# Mutating a minibinder against a Deinococcus hopiensis protein

The target is a putative sensory transduction regulator from Deinococcus hopiensis.

Target sequence: MPSPNLPSVSKRSEQTVSNRPARSMASWTTLPFFLVTLSSASAGGAGGPAVTAPPTQVLAATPATVAKVFGTAGYRVTVSPASGNEDLSFTLVAGKYELGMWFSGCAGQGIDDACLRVTASIYDGPDAVKLTVEDVNRWNTHHYTHAYVLEDNTYVDSSFILRGGYTKAALLAWMQAYLDDLGDFEEEFFK

Starting binder sequence: MELVFERGRYIIERSRNSAGNVSYLIFYRDDDGEATVADVAPLPEDVSDEALDELIDRVAAERR

The two are predicted to dock like this:
Amino acid sequence: MPSPNLPSVSKRSEQTVSNRPARSMASWTTLPFFLVTLSSASAGGAGGPAVTAPPTQVLAATPATVAKVFGTAGYRVTVSPASGNEDLSFTLVAGKYELGMWFSGCAGQGIDDACLRVTASIYDGPDAVKLTVEDVNRWNTHHYTHAYVLEDNTYVDSSFILRGGYTKAALLAWMQAYLDDLGDFEEEFFK
Amino acid sequence: MELVFERGRYIIERSRNSAGNVSYLIFYRDDDGEATVADVAPLPEDVSDEALDELIDRVAAERR
Repeated sequence: MPSPNLPSVSKRSEQTVSNRPARSMASWTTLPFFLVTLSSASAGGAGGPAVTAPPTQVLAATPATVAKVFGTAGYRVTVSPASGNEDLSFTLVAGKYELGMWFSGCAGQGIDDACLRVTASIYDGPDAVKLTVEDVNRWNTHHYTHAYVLEDNTYVDSSFILRGGYTKAALLAWMQAYLDDLGDFEEEFFK
Repeated sequence: MELVFERGRYIIERSRNSAGNVSYLIFYRDDDGEATVADVAPLPEDVSDEALDELIDRVAAERR
């Protein structure tokens, strides 16, 4: 059922996608015009050698620990702090992907406030391959990520529960699984 | 967040949570001018500039 208010689709994601479509936060279009050459030197999984916390140490459920885990693992992480009507969000570059990341169920707006969940999202631009409802349904029945279409964009999202604490190993494994699914998504729909 | 120190390509910003506790984010500014997270540290609010300068030295050494 379509919402009479488009921001209601973003209600679930109002604080997670910075209260607006994250077009600039995600790009994997098949058109050269929208291809950004991601010559970023930082690939995931290769932060500094074994100088970080043990992978099974339980970390506080905050954006701060998430930023440290990804930043020291070699991902390029930028932070858009909460201000005015905009919520805290990250942009994470992993190889050729630029992901939007947001936090939900937070005790406050600070980077060191406890949160329930972090969500990663990527979307295509207005010139990307247009998926049908049947395409989206088929993807969703066979994968642990979820795809959806909103305002001419296709999104692929995944979430990770932080509440209760989490380990570096679990968070990095989640990101790797998400990136693997993005690769499968591209192979299936963006030839 | 509040800028509290910078040296060369490194920028340190302080964030306060709802309980009043502070954390420090250390960013590295790349060749394109984008600041990316290099480290996050829990330090006292009254941390000295000298201690922040030494933190940058440690972060820079770990990134080599």

All structures here are computer models, and every effect on binding is predicted from them rather than measured.

1. What does S15N, in the binder's second strand, do to the starting design? Predicted binding is sharply reduced. S15 lies against target I111 and hydrogen-bonds to its backbone, whereas the mutant has no reliable placement on the target. Asparagine can also form hydrogen bonds, so the cause is unclear. The starting design remains the template, the best design so far.

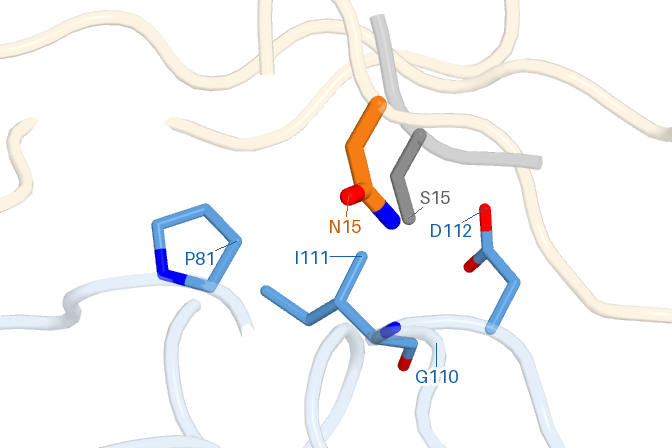
S15N near target G110, I111 and D112, with the old side chain gray, the new one orange and target residues blue. Throughout, dashed lines are the polar contacts of just the one model drawn; the discussion ignores those that don't recur across predictions.

2. How does the binder fare with S23V in strand 3, plus T36F and A38V in strand 4? Predicted affinity is higher, and the binder sits differently. V23 gives up serine's hydrogen bond to target D112 but still rests against it. T36 touches target R76 and V77, while F36 concentrates on R76, whose flat charged group may suit an aromatic ring. Position 38 only grazes target T72, before and after. No single mutation can take the credit, and all three enter the template.

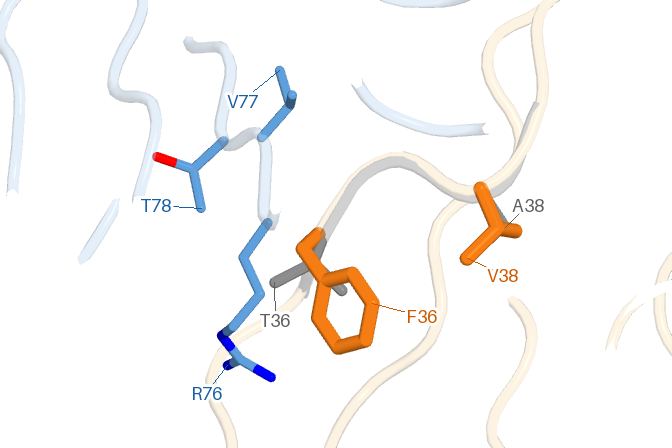
T36F and A38V with target R76, V77 and T78, the old binder laid onto the new pose.

3. What follows from M1A at the N-terminus, E13P in strand 2 and D49E in the helix? The predicted effect is strongly negative, so the template stays. M1 rests on target P81, E13 forms a salt bridge with target R20, and binder D49 has no stable contact. The mutant finds no dependable pose. Proline removes a charge and may distort the strand, though the shortened first residue could matter too.

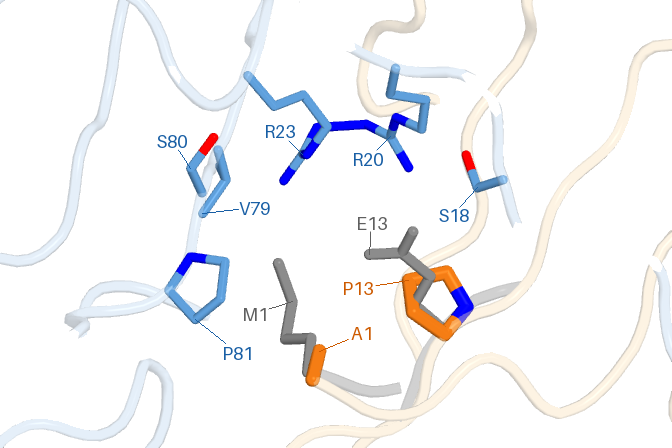
M1A and E13P laid onto the earlier pose, with target R20, R23 and P81.

4. What happens with F36E in strand 4? Predicted affinity is far lower, and the mutation is dropped. The ring that lies against target R76 is gone, and the binder cannot be placed with confidence. Glutamate could in principle pair with arginine, but this spot seems to favor a packing surface over a negative charge.

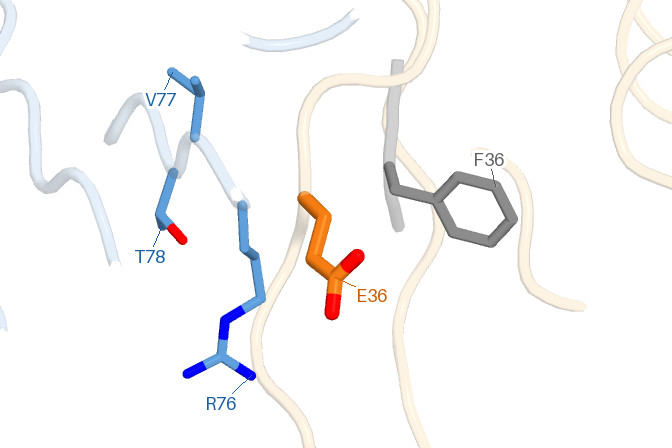
F36E beside target R76, V77 and T78.

5. What comes of pairing L3E in strand 1 with D30R in strand 3? Predicted binding is greatly reduced, and neither is kept. L3 has no lasting target contact, but D30 forms a salt bridge with target R76. The mutant's pose is uncertain. Repulsion between two arginines is a plausible cause, although L3E might also unsettle the binder's fold.

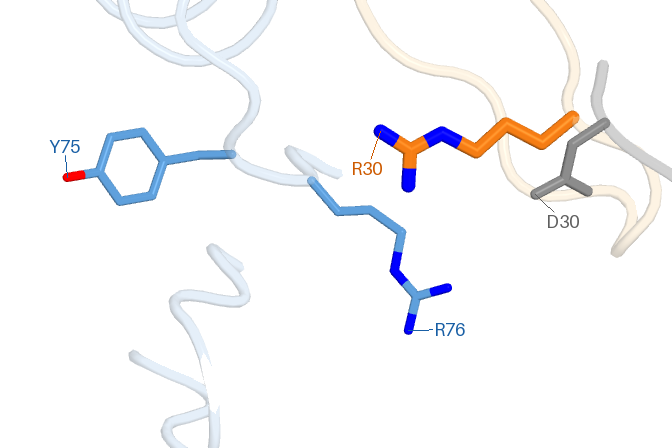
D30R with target Y75 and R76.

6. How does E2W, in strand 1, compare with the template? It has much lower predicted affinity and is set aside. E2 has no consistent partner on the target, yet with bulky tryptophan there the model settles on no trustworthy complex. The contacts do not explain this.

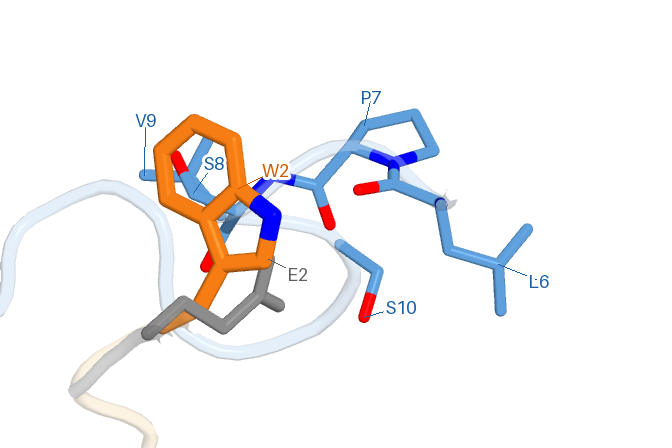
E2W laid onto the earlier pose, near target L6, P7, S8, V9 and S10.

7. What is the effect of S15G in strand 2 together with E62K in the helix? It is predicted to be strongly negative, leaving the template as it is. S15 now only brushes target I111, E62 brushes target V51, and the mutant lacks a convincing pose. Glycine can loosen a strand and lysine reverses a charge, but such light contacts cannot tell us which matters.

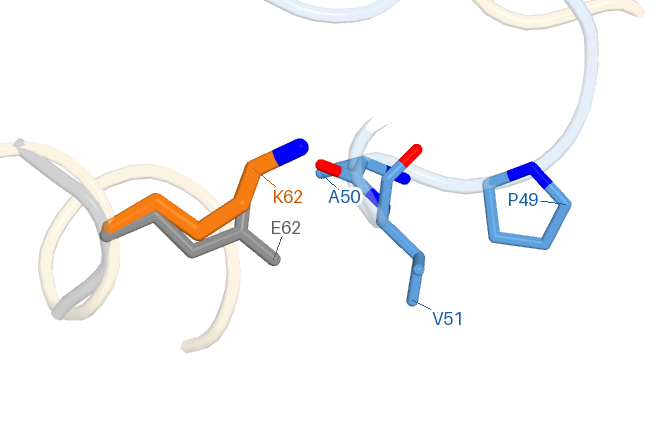
E62K laid onto the earlier pose, with target P49, A50 and V51.

8. What does P42K do in the loop after strand 4? Predicted binding is greatly improved. P42 makes no steady contact, whereas K42 forms a salt bridge with target D112 as the binder shifts position. A long, positive side chain suits this acidic target loop, and the new pairing probably accounts for the gain. K42 joins the template.

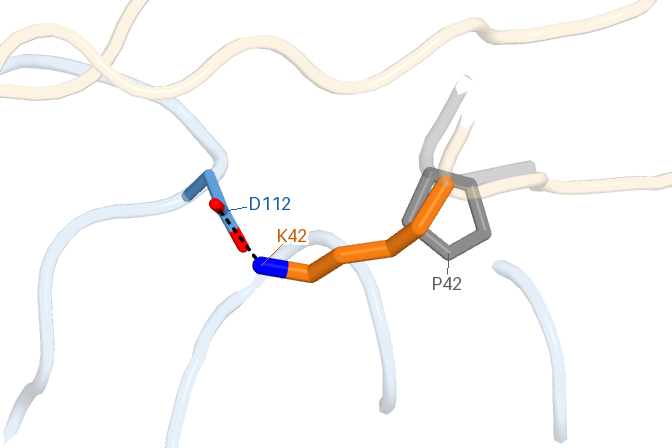
P42K and target D112.

9. How do V23N in strand 3, F36I in strand 4 and E62D in the helix work out? Together they give far lower predicted affinity, and none is retained. In the template, V23 lies against target D112, F36 against target R76 and E62 against target V51. The mutant has no reliable pose. Added polarity at 23, a missing ring at 36 or shorter reach at 62 could each contribute.

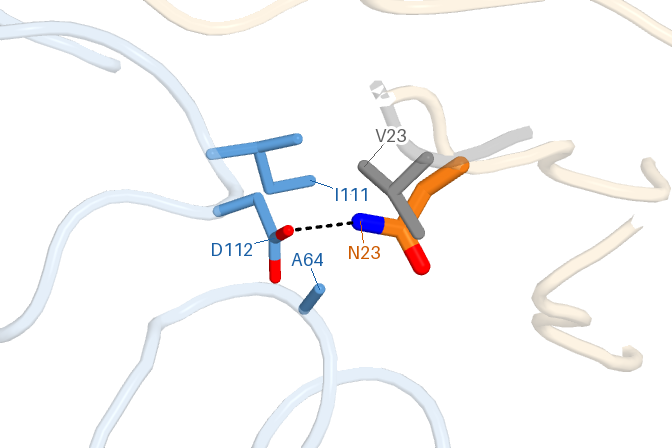
V23N among target A64, I111 and D112.

10. What results from F36Y and D39A in strand 4, with K42L in the following loop? The predicted effect is large and negative, so the template stands. F36 rests on target R76, while D39 and K42 form salt bridges with target K68 and D112. Alanine and leucine can make neither bridge, which may be why no credible pose emerges. Tyrosine's share cannot be separated.

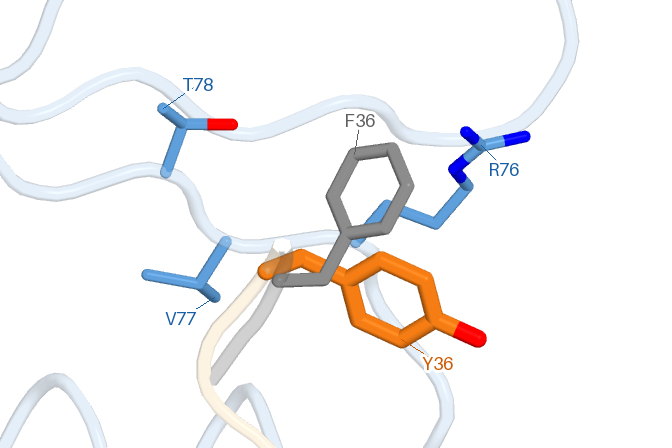
F36Y laid onto the earlier pose, beside target R76, V77 and T78.

11. What does A35E change in strand 4? Predicted binding is essentially unchanged. The pose shifts, but glutamate, like alanine, only skims target V77 and T78. The added charge finds no partner and appears to be tolerated. The template keeps A35.

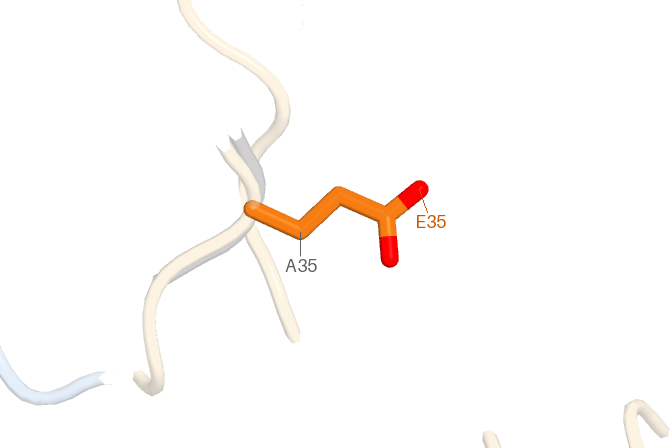
A35E, with no target residue close enough to be drawn.

12. How does the design respond to F27L in strand 3, with F36Y and V40I in strand 4? Predicted affinity is much lower, and the set is discarded. L27 loses phenylalanine's faint contact with target V79, while Y36 still lies on target R76. I40 keeps the packing and backbone hydrogen bond with target K68 and also reaches target A64. Elsewhere, binder S15 and V23 settle against target I111, but binder E34 loses its salt bridge to target R76. The new packing may not make up for these losses, though no one mutation can be blamed.

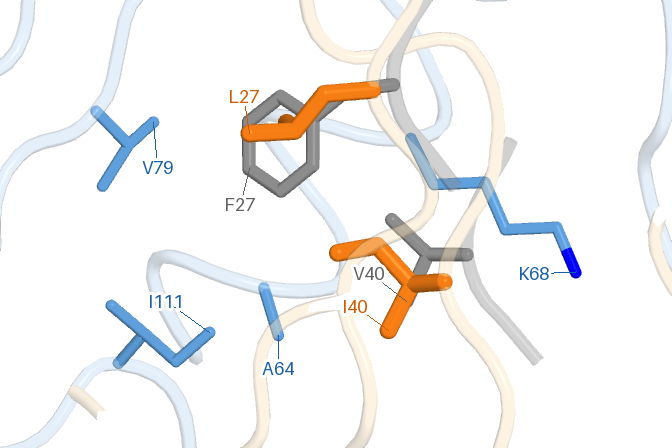
V40I and F27L with target A64, K68, V79 and I111.

13. What about N17Q in strand 2 combined with K42E in the loop? Predicted binding is markedly reduced, and the template is kept. N17 hydrogen-bonds to both the backbone and side chain of target D112, whereas the longer Q17 merely touches that residue. E42 replaces the salt bridge with a negative charge close to target D112. The binder shifts, bringing its V23 onto target I111 and breaking its S18 backbone hydrogen bond to target D113. Both repulsion and lost hydrogen bonds probably hurt.

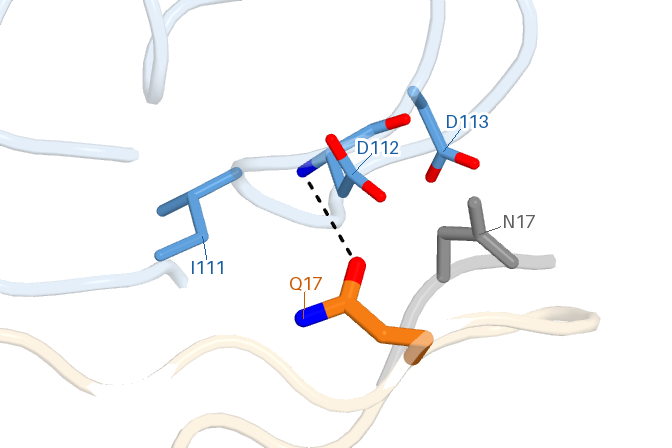
N17Q with target I111, D112 and D113.

14. What do S15N in strand 2 and R63L in the helix do to the current template? Predicted affinity is higher. Where S15 scarcely meets target I111, N15 lies against it and hydrogen-bonds to its backbone. Position 63 has no steady contact either way. Binder N17, F27 and V40 gain packing with target D113, V79 and A67 respectively, although N17 loses its bond to the side chain of target D112. S15N alone is unfavorable in step 1, so its value may depend on the intervening mutations or on R63L. Both mutations enter the template.

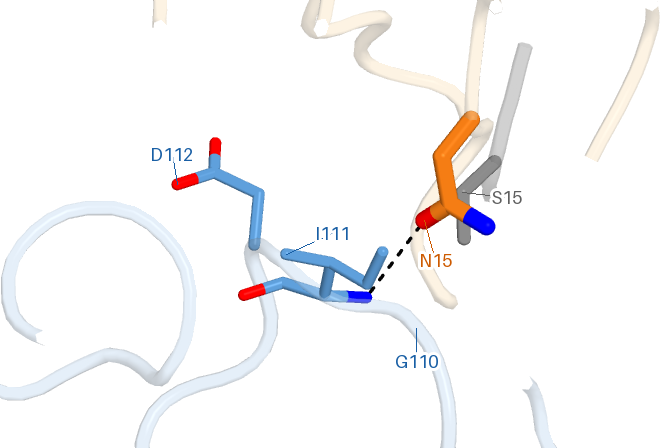
S15N beside target G110, I111 and D112.

15. What is the outcome of F27L in strand 3, with R58M and E62N in the helix? The predicted effect is heavily negative, and none is adopted. L27 gives up the contact with target V79, and position 58 has no stable partner before or after. E62 rests on target P49 and A50, but N62 only grazes target L38 and the stretch from A41 to G44. As the pose shifts, binder N17 trades packing on target D113 for a hydrogen bond to target D112, and binder V23 meets target I111. Lost packing at 27 or 62 may be responsible.

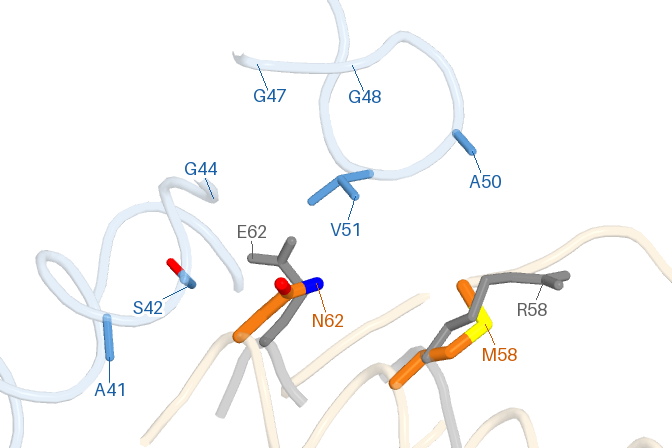
E62N and R58M with target A41, S42, G44, A50 and V51.

The best design comes from step 14 and carries S15N, S23V, T36F, A38V, P42K and R63L. Its predicted binding is greatly improved over the start, and its interface is modelled with confidence.

Final binder sequence: MELVFERGRYIIERNRNSAGNVVYLIFYRDDDGEAFVVDVAKLPEDVSDEALDELIDRVAAELR

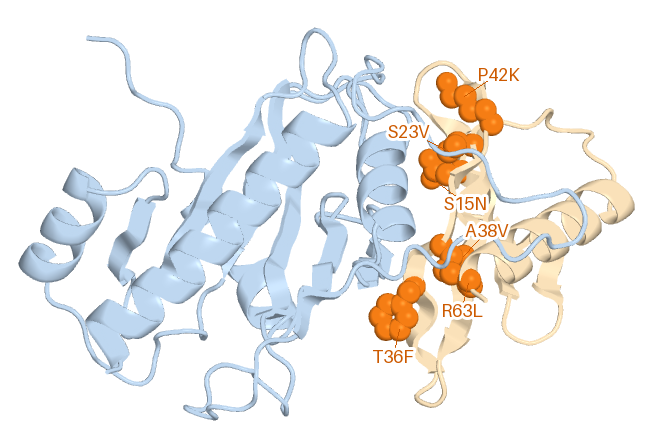
The final complex, with the target pale blue, the binder pale orange and side chains that differ from the start as orange spheres.

At the target's I111–D113 loop, the predictions favor a positive side chain at binder position 42, the clearest single gain. They also favor small hydrogen-bonding residues at binder 17 and 18 and, in the final context, asparagine at 15. Nonpolar M1, V23 and L25 of the binder supply packing around this loop.

Along the target's R76–V79 strand, the favored binder pairs its V37 backbone with target V77, places phenylalanines at 27 and 36, and offers D30 to target R76. At the target's helix, binder D39 pairs with K68, while binder V40 packs there. Binder E62 adds contact with target P49 and A50.

The predictions argue against glutamate at binder 36 and tryptophan at 2. Less certainly, because these changes come in groups, they disfavor removing or reversing the charges at 30, 39 and 42, putting proline at 13, or replacing F27, N17 or E62.